# Substitutions in a nanobody against a hydrolase

The target is a hydrolase, or possibly one domain of it: METDYKIIAVDFDGTLCYSNWPDLGAPNKTLIEYLIKEKAAGNKLILWTCRAGQALMDATRWCEDHGVSFDAVNDNLPEIVELYGNNSRKITCDLYIDDRSVYIDAMGNLQGAAL

The starting nanobody, numbered sequentially along its chain: EVQLQASGGGLVQPGGSLRLSCAASGITVSTSLMSWYRQAPGKQREVVATITTAGITHYQDSVEGRFTISRDMAKNTVYLQMNSLKPEDTAVYFCNALRYSGGPSDYWGQGTQVTVSS

Modelled complex:
Amino acid sequence: METDYKIIAVDFDGTLCYSNWPDLGAPNKTLIEYLIKEKAAGNKLILWTCRAGQALMDATRWCEDHGVSFDAVNDNLPEIVELYGNNSRKITCDLYIDDRSVYIDAMGNLQGAAL
Amino acid sequence: EVQLQASGGGLVQPGGSLRLSCAASGITVSTSLMSWYRQAPGKQREVVATITTAGITHYQDSVEGRFTISRDMAKNTVYLQMNSLKPEDTAVYFCNALRYSGGPSDYWGQGTQVTVSS
């Protein structure tokens, strides 16, 4: 299924914020500028984080303080849930941005900093 | 000038309900991250509930399931519906707005007292 826009899932700790959990840290300014541009272009952002409760509220406020607002947090966008008629634990997105990831390239090879 | 006018506090028995209102002027609630904070005597101010610019709500663990944050765009007002109130909810409640406009801007309302006591 295809939307008219991209859905970008992004992690907080070690990705958006160089935090020393539970403490906040320096912003990843390059990533923040990218996300602001993507949102301005009509694309949607999901915060995909292990944070919960107070720590999640701190992260959400930190992101908005830096100009980044999310269309969903640890959840599918509402229109995706409606489209499929269910809400899987794994989110639907076009791109994952996470400092702890490995991906499969077009040739079928594993790629990523942790390899 | 940004003004946040909090109201709706009062004295209530345990198990009761109150609805707090935060009427905003000089700022638009739909384009700001809006929060309710509370401060009990001798304690630090703590966030209770947040509603993001996208309308996503978050709650402190101790109030989740009992409190509901909402907003009315037509009235430019944010609400905190407080149900099943407990003595530990006794505090001064404050409305806060965070607006990003070329840099963060943080605004506070005057507090409204909530007292839960038999």

All structures and effects described here come from computational prediction, not from measurement.

## I56G

What happens when the binder's I56, in CDR2, loses its side chain? I56G is predicted to be deleterious. The isoleucine rests against D71, A72 and V73 in a target loop, and the mutant has no reliable docked structure. In this setting, the side chain seems to help hold CDR2 in place. The starting sequence remains the working design.

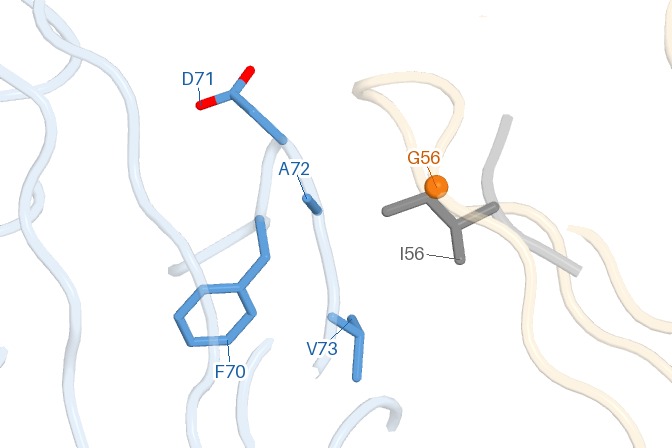
I56G beside target F70, D71, A72 and V73, with the old side chain gray, the new one orange and target residues blue. Dashes in these pictures mark polar contacts in a single prediction; only those that persist from model to model count as bonds in the text.

## D106K

Can the binder's CDR3 take a charge reversal at D106? The prediction is that D106K is deleterious. The aspartate forms a salt bridge with R61 on a target helix. Lysine would put two positive charges together, which may explain why no clear binding mode emerges. D106 stays.

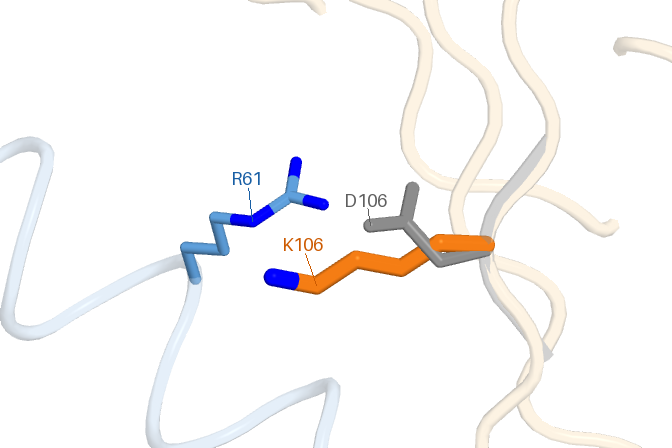
D106K near target R61, with the mutant overlaid on the earlier pose.

## H58N

How does asparagine do in place of H58 in CDR2? H58N is predicted to be deleterious and is dropped. The histidine lies against the target's L56, M57, T60 and V73, a largely nonpolar patch, while the mutant's placement is uncertain. An amide may be a poor match for that surface.

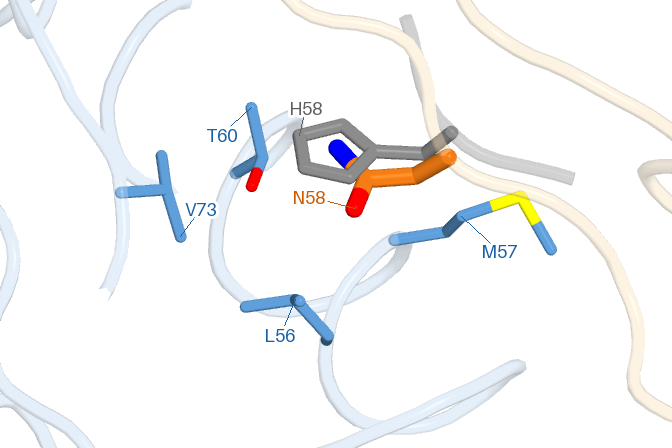
H58N with target L56, M57, T60 and V73.

## P104Y

What if the CDR3 proline becomes tyrosine? A deleterious effect is predicted for P104Y, so the proline stays. It sits against the target's D65, and the mutant cannot be docked with confidence. Proline restricts the backbone, so the loss may concern loop shape as much as contact.

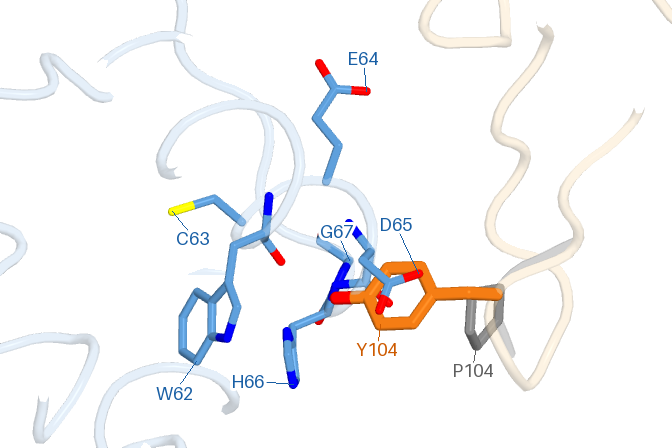
P104Y overlaid on the earlier pose, near target E64, D65, H66 and G67.

## T52L + H58A

What comes of enlarging one CDR2 side chain while shrinking another? T52L + H58A is predicted to be beneficial and becomes the working design. The binder's T52 only grazes target T60 and E64, whereas leucine settles against T60. A58 keeps just M57 of the histidine's four partners.

Elsewhere, binder T50 gains contact with target M57 and binder A54 with target D71, while binder T53 loses a backbone hydrogen bond to target E64. Redistributing bulk may seat CDR2 more snugly, but neither substitution can be credited alone.

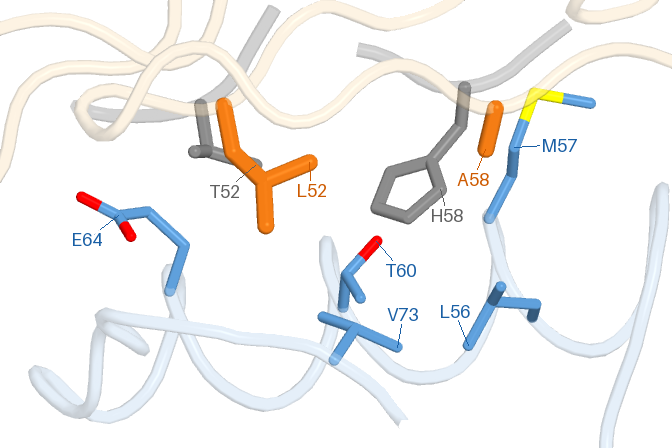
T52L + H58A with target L56, M57, T60, E64 and V73.

## L33I + Y59Q

How do isoleucine in CDR1 and glutamine in CDR2 fare together? This mutant is predicted to be strongly deleterious and is set aside. The binder's L33 leans on target E64, and its Y59 merely brushes target G53, Q54 and M57. No dependable complex is found after the change. Isoleucine branches closer to the backbone and may fit differently, though losing the tyrosine ring could also matter.

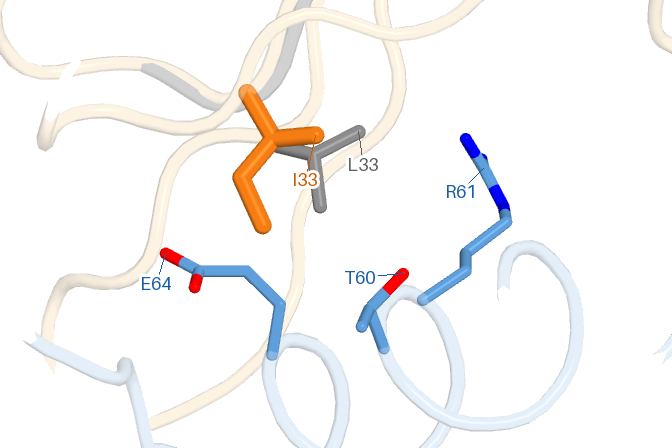
L33I overlaid on the earlier pose, beside target T60, R61 and E64.

## P104A + D106R

What about alanine and arginine at these two CDR3 positions? The pair is predicted to be highly deleterious and is not kept. It replaces both the proline against target D65 and the acid paired with target R61, leaving the binding mode unresolved. Charge repulsion and a looser loop are plausible causes that this mutant cannot separate.

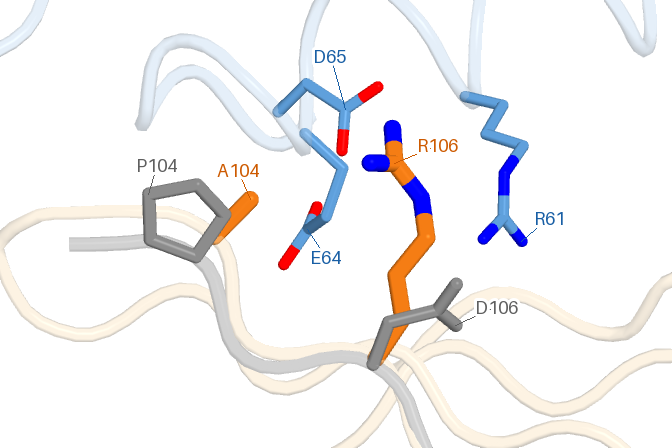
P104A + D106R overlaid on the earlier pose, with target R61, E64 and D65.

## P104L

Can leucine stand in for the binder's P104? P104L is predicted to be strongly deleterious. Leucine could in principle cover target D65 as proline does, yet the mutant finds no convincing position. Together with the tyrosine result, this suggests that the proline's shape counts for more than nonpolar bulk. P104 is retained.

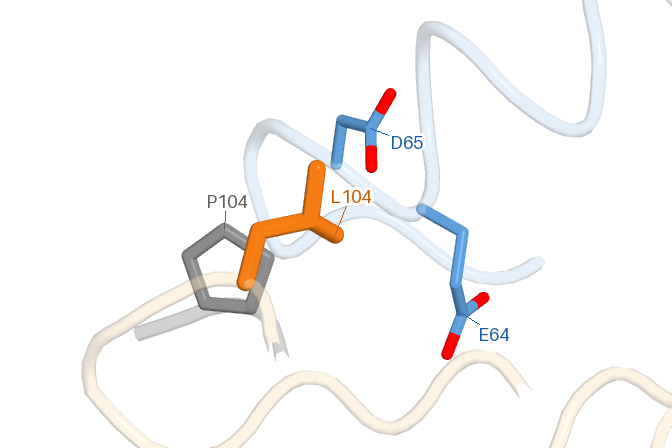
P104L overlaid on the earlier pose, next to target E64 and D65.

## L33P + D106S

What follows from proline in CDR1 and serine in CDR3? The predicted effect of L33P + D106S is severely deleterious, and both are discarded. The binder gives up the leucine that touches target E64 and the charge that pairs with target R61, and its docking becomes uncertain. Either loss could be responsible, as could backbone strain from proline.

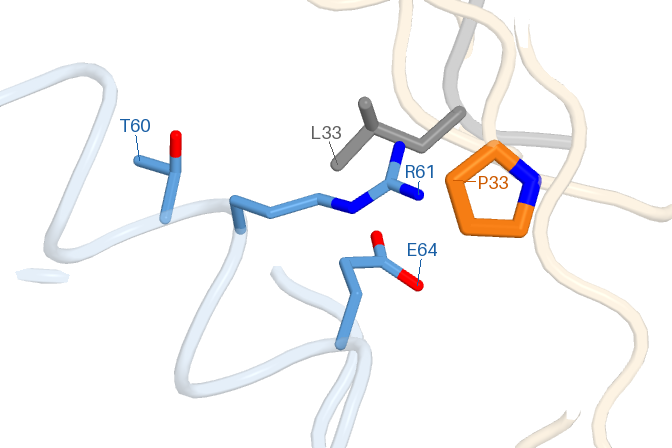
L33P with target T60, R61 and E64.

## L98K

How does lysine behave at L98 in CDR3? L98K is predicted to be strongly deleterious, so the working design keeps leucine. L98 lies against target R61 and E64, and no trustworthy structure shows where lysine would go. It may fail to replace that packing or to reach an acidic partner, but the contacts do not settle the cause.

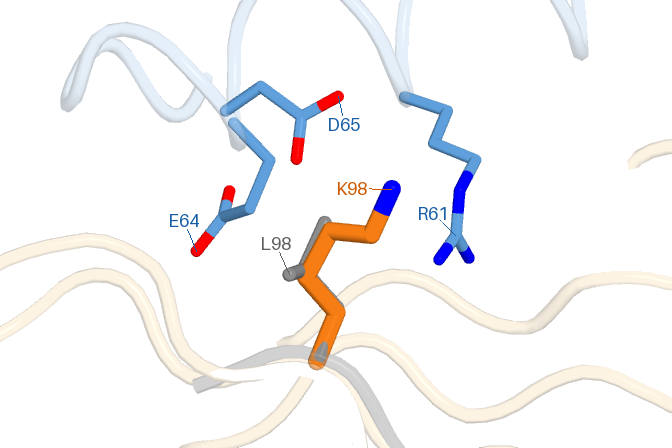
L98K overlaid on the earlier pose, among target R61, E64 and D65.

## L33E

What does an acid do at the binder's L33? L33E is predicted to be highly deleterious and is rejected. The leucine touches target E64, so glutamate would bring like charges together while removing nonpolar surface. That may be why the mutant has no well-defined place on the target.

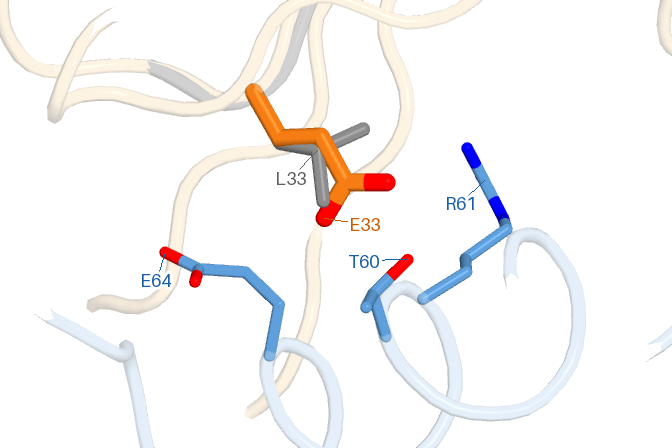
L33E overlaid on the earlier pose, near target T60, R61 and E64.

## D106E

Does one extra methylene matter at the binder's D106? It does: D106E is predicted to be deleterious, and aspartate stays. Glutamate preserves the charge needed for the salt bridge with target R61, but the complex is no longer modelled reliably. The position appears to depend on side-chain length as well as charge.

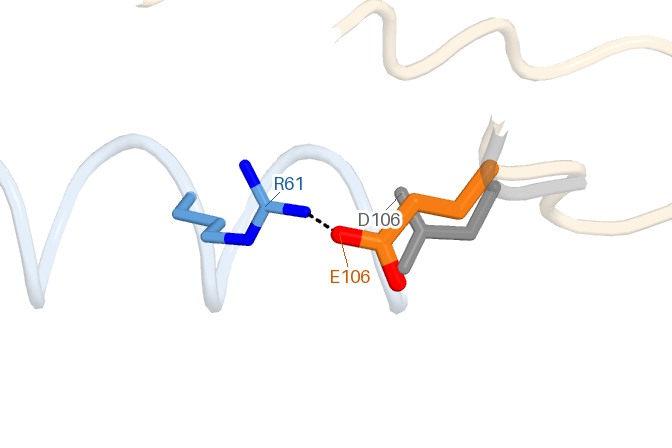
D106E beside target R61.

## N96D + Y100S

How does CDR3 respond to an added acid and the removal of a ring? N96D + Y100S is predicted to be strongly deleterious and goes no further. The binder's N96 hydrogen-bonds to target R61, and its Y100 covers target D65, H66 and G67. Aspartate could in principle pair with R61, while serine offers much less surface than tyrosine. With no credible docked model, the blame cannot be divided.

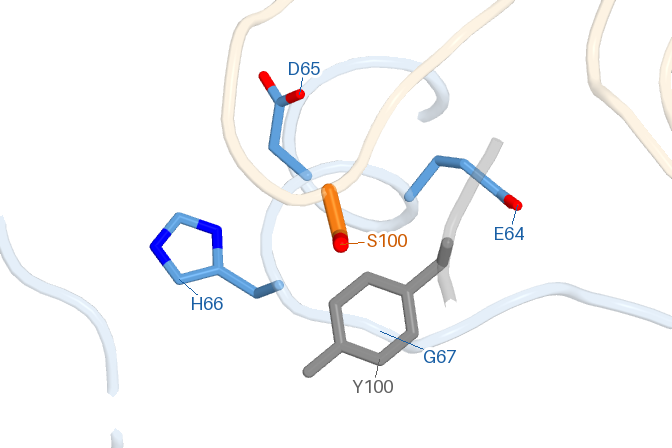
Y100S overlaid on the earlier pose, with target E64, D65, H66 and G67.

## Y100F

What if the binder's Y100 loses only its hydroxyl? A strongly deleterious effect is predicted for Y100F, so tyrosine is kept. Phenylalanine retains the ring that lies on target D65, H66 and G67, yet the mutant does not dock convincingly. The hydroxyl seems to matter, although these packing contacts do not explain why.

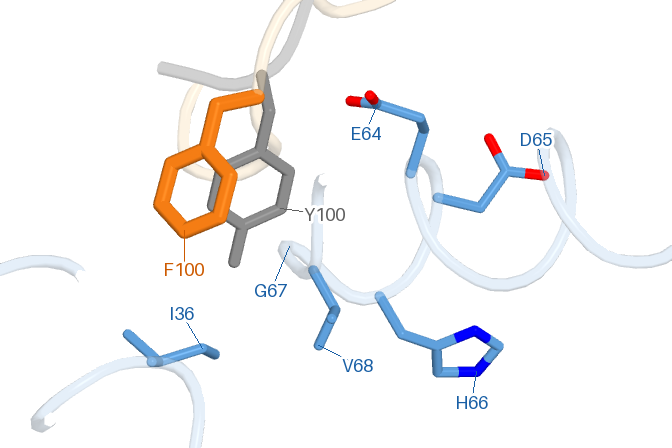
Y100F with target E64, D65, H66 and G67.

## L52Q + A58L

What happens with glutamine at 52 and leucine at 58 in CDR2? L52Q + A58L is predicted to be severely deleterious. The binder's L52 meets target T60 and its A58 meets target M57, but the mutant's orientation is undetermined. Glutamine may be too polar for the first site, or leucine may fit the second badly. L52 and A58 both stay.

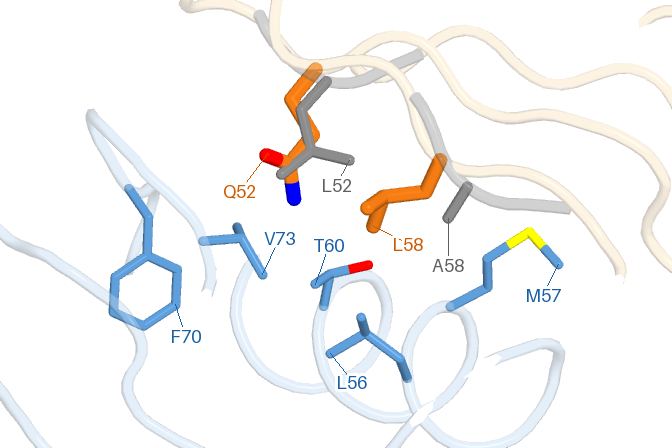
L52Q + A58L with target L56, M57, T60, F70 and V73.

## I56G with L52 and A58 present

How does I56G fare now that its CDR2 neighbors have changed? Here it is predicted to be strongly beneficial and joins the working design. In place of the isoleucine's contacts with target D71, A72 and V73, G56 forms a backbone-to-backbone hydrogen bond with target F70.

The effects spread. Binder L52 now reaches target F70, binder L33 reaches target R61, and binder T53 recovers its backbone hydrogen bond to target E64. In exchange, the binder loses the hydrogen bond from Y37 to R61, the contact of L98 with E64 and that of Y100 with H66.

Glycine probably lets the two backbones approach closely. Because the same substitution is deleterious in the starting sequence, that approach seems to require L52, A58 or both.

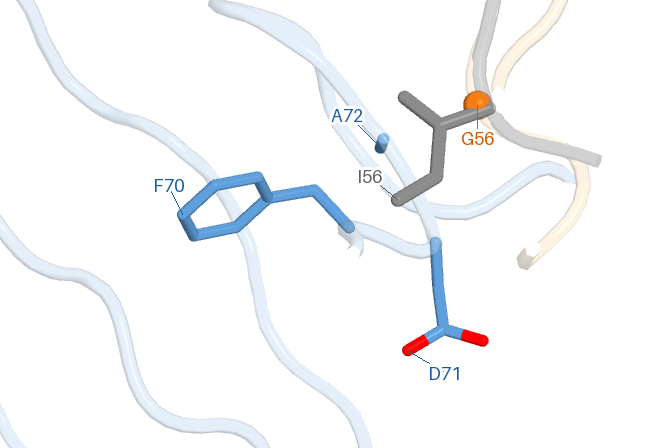
I56G near target F70, D71 and A72, with the previous binder overlaid on the new pose.

## L98R

What does arginine do at L98 in CDR3? L98R is predicted to be strongly beneficial and is carried forward. Leucine at this stage touches only target R61. Arginine keeps that contact and adds a salt bridge to target D65, apparently outweighing the closeness of its positive charge to R61. Binder Y37 also regains its hydrogen bond to R61, binder L52 contacts target E64, and binder Q60 hydrogen-bonds to the backbone of target Q54.

Arginine's longer reach and flat guanidinium group may suit this site better than lysine's amine. However, L98K predates G56, so the surroundings could also explain the difference.

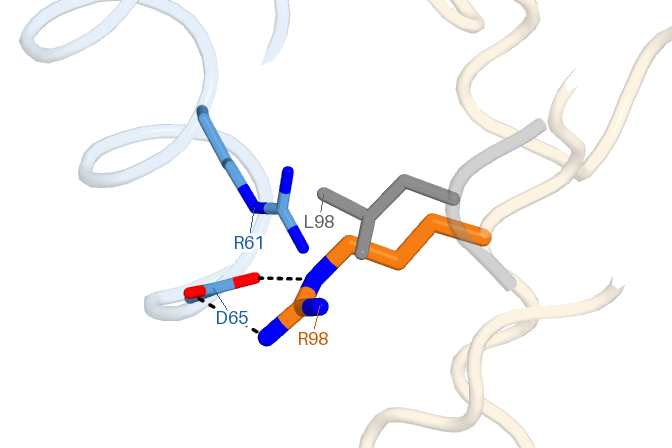
L98R with target R61 and D65.

## The resulting design and what the target wants

The best design carries T52L + I56G + H58A + L98R, and has a confidently modelled interface that is predicted to be far better than the starting one: EVQLQASGGGLVQPGGSLRLSCAASGITVSTSLMSWYRQAPGKQREVVATILTAGGTAYQDSVEGRFTISRDMAKNTVYLQMNSLKPEDTAVYFCNARRYSGGPSDYWGQGTQVTVSS

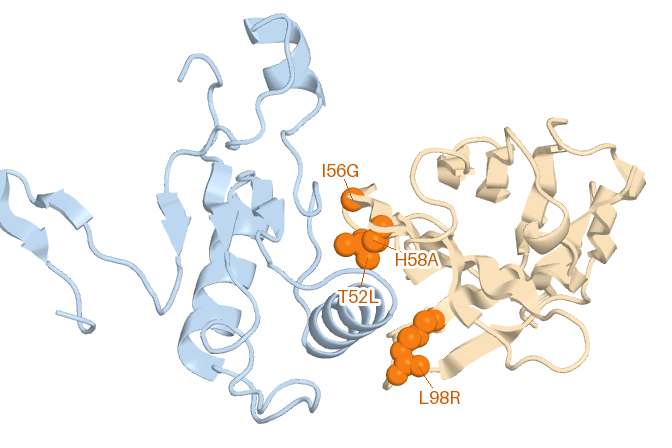
The whole final complex, with the target pale blue, the binder pale orange and side chains that differ from the start as orange spheres.

At the target's helical R61, E64 and D65, the predictions favor precisely placed charges: binder D106 paired with R61 and binder R98 with D65. The binder's L33 supplies nonpolar packing on R61 and E64, its Y37 hydrogen-bonds to R61, and its Y100 both covers and hydrogen-bonds to D65.

At the target loop from S69 to D71, they favor a close backbone approach by CDR2, with glycine at binder position 56, A54 against the loop and T53 hydrogen-bonding to S69 and E64. This works alongside leucine at 52, against target T60, E64 and F70, and alanine at 58, now against target L56. Binder V47 and T50 cover target M57, while framework Q60 and D61 hydrogen-bond to the backbone of target Q54 and G53, respectively.

The predictions argue against an acid at binder position 33, a positive charge at 106, and even the conservative D106E and Y100F. They also disfavor replacing P104, although it is not among the final contacts. Glycine at 56 should be avoided in the original CDR2, since it is favored only with L52 and A58 in place.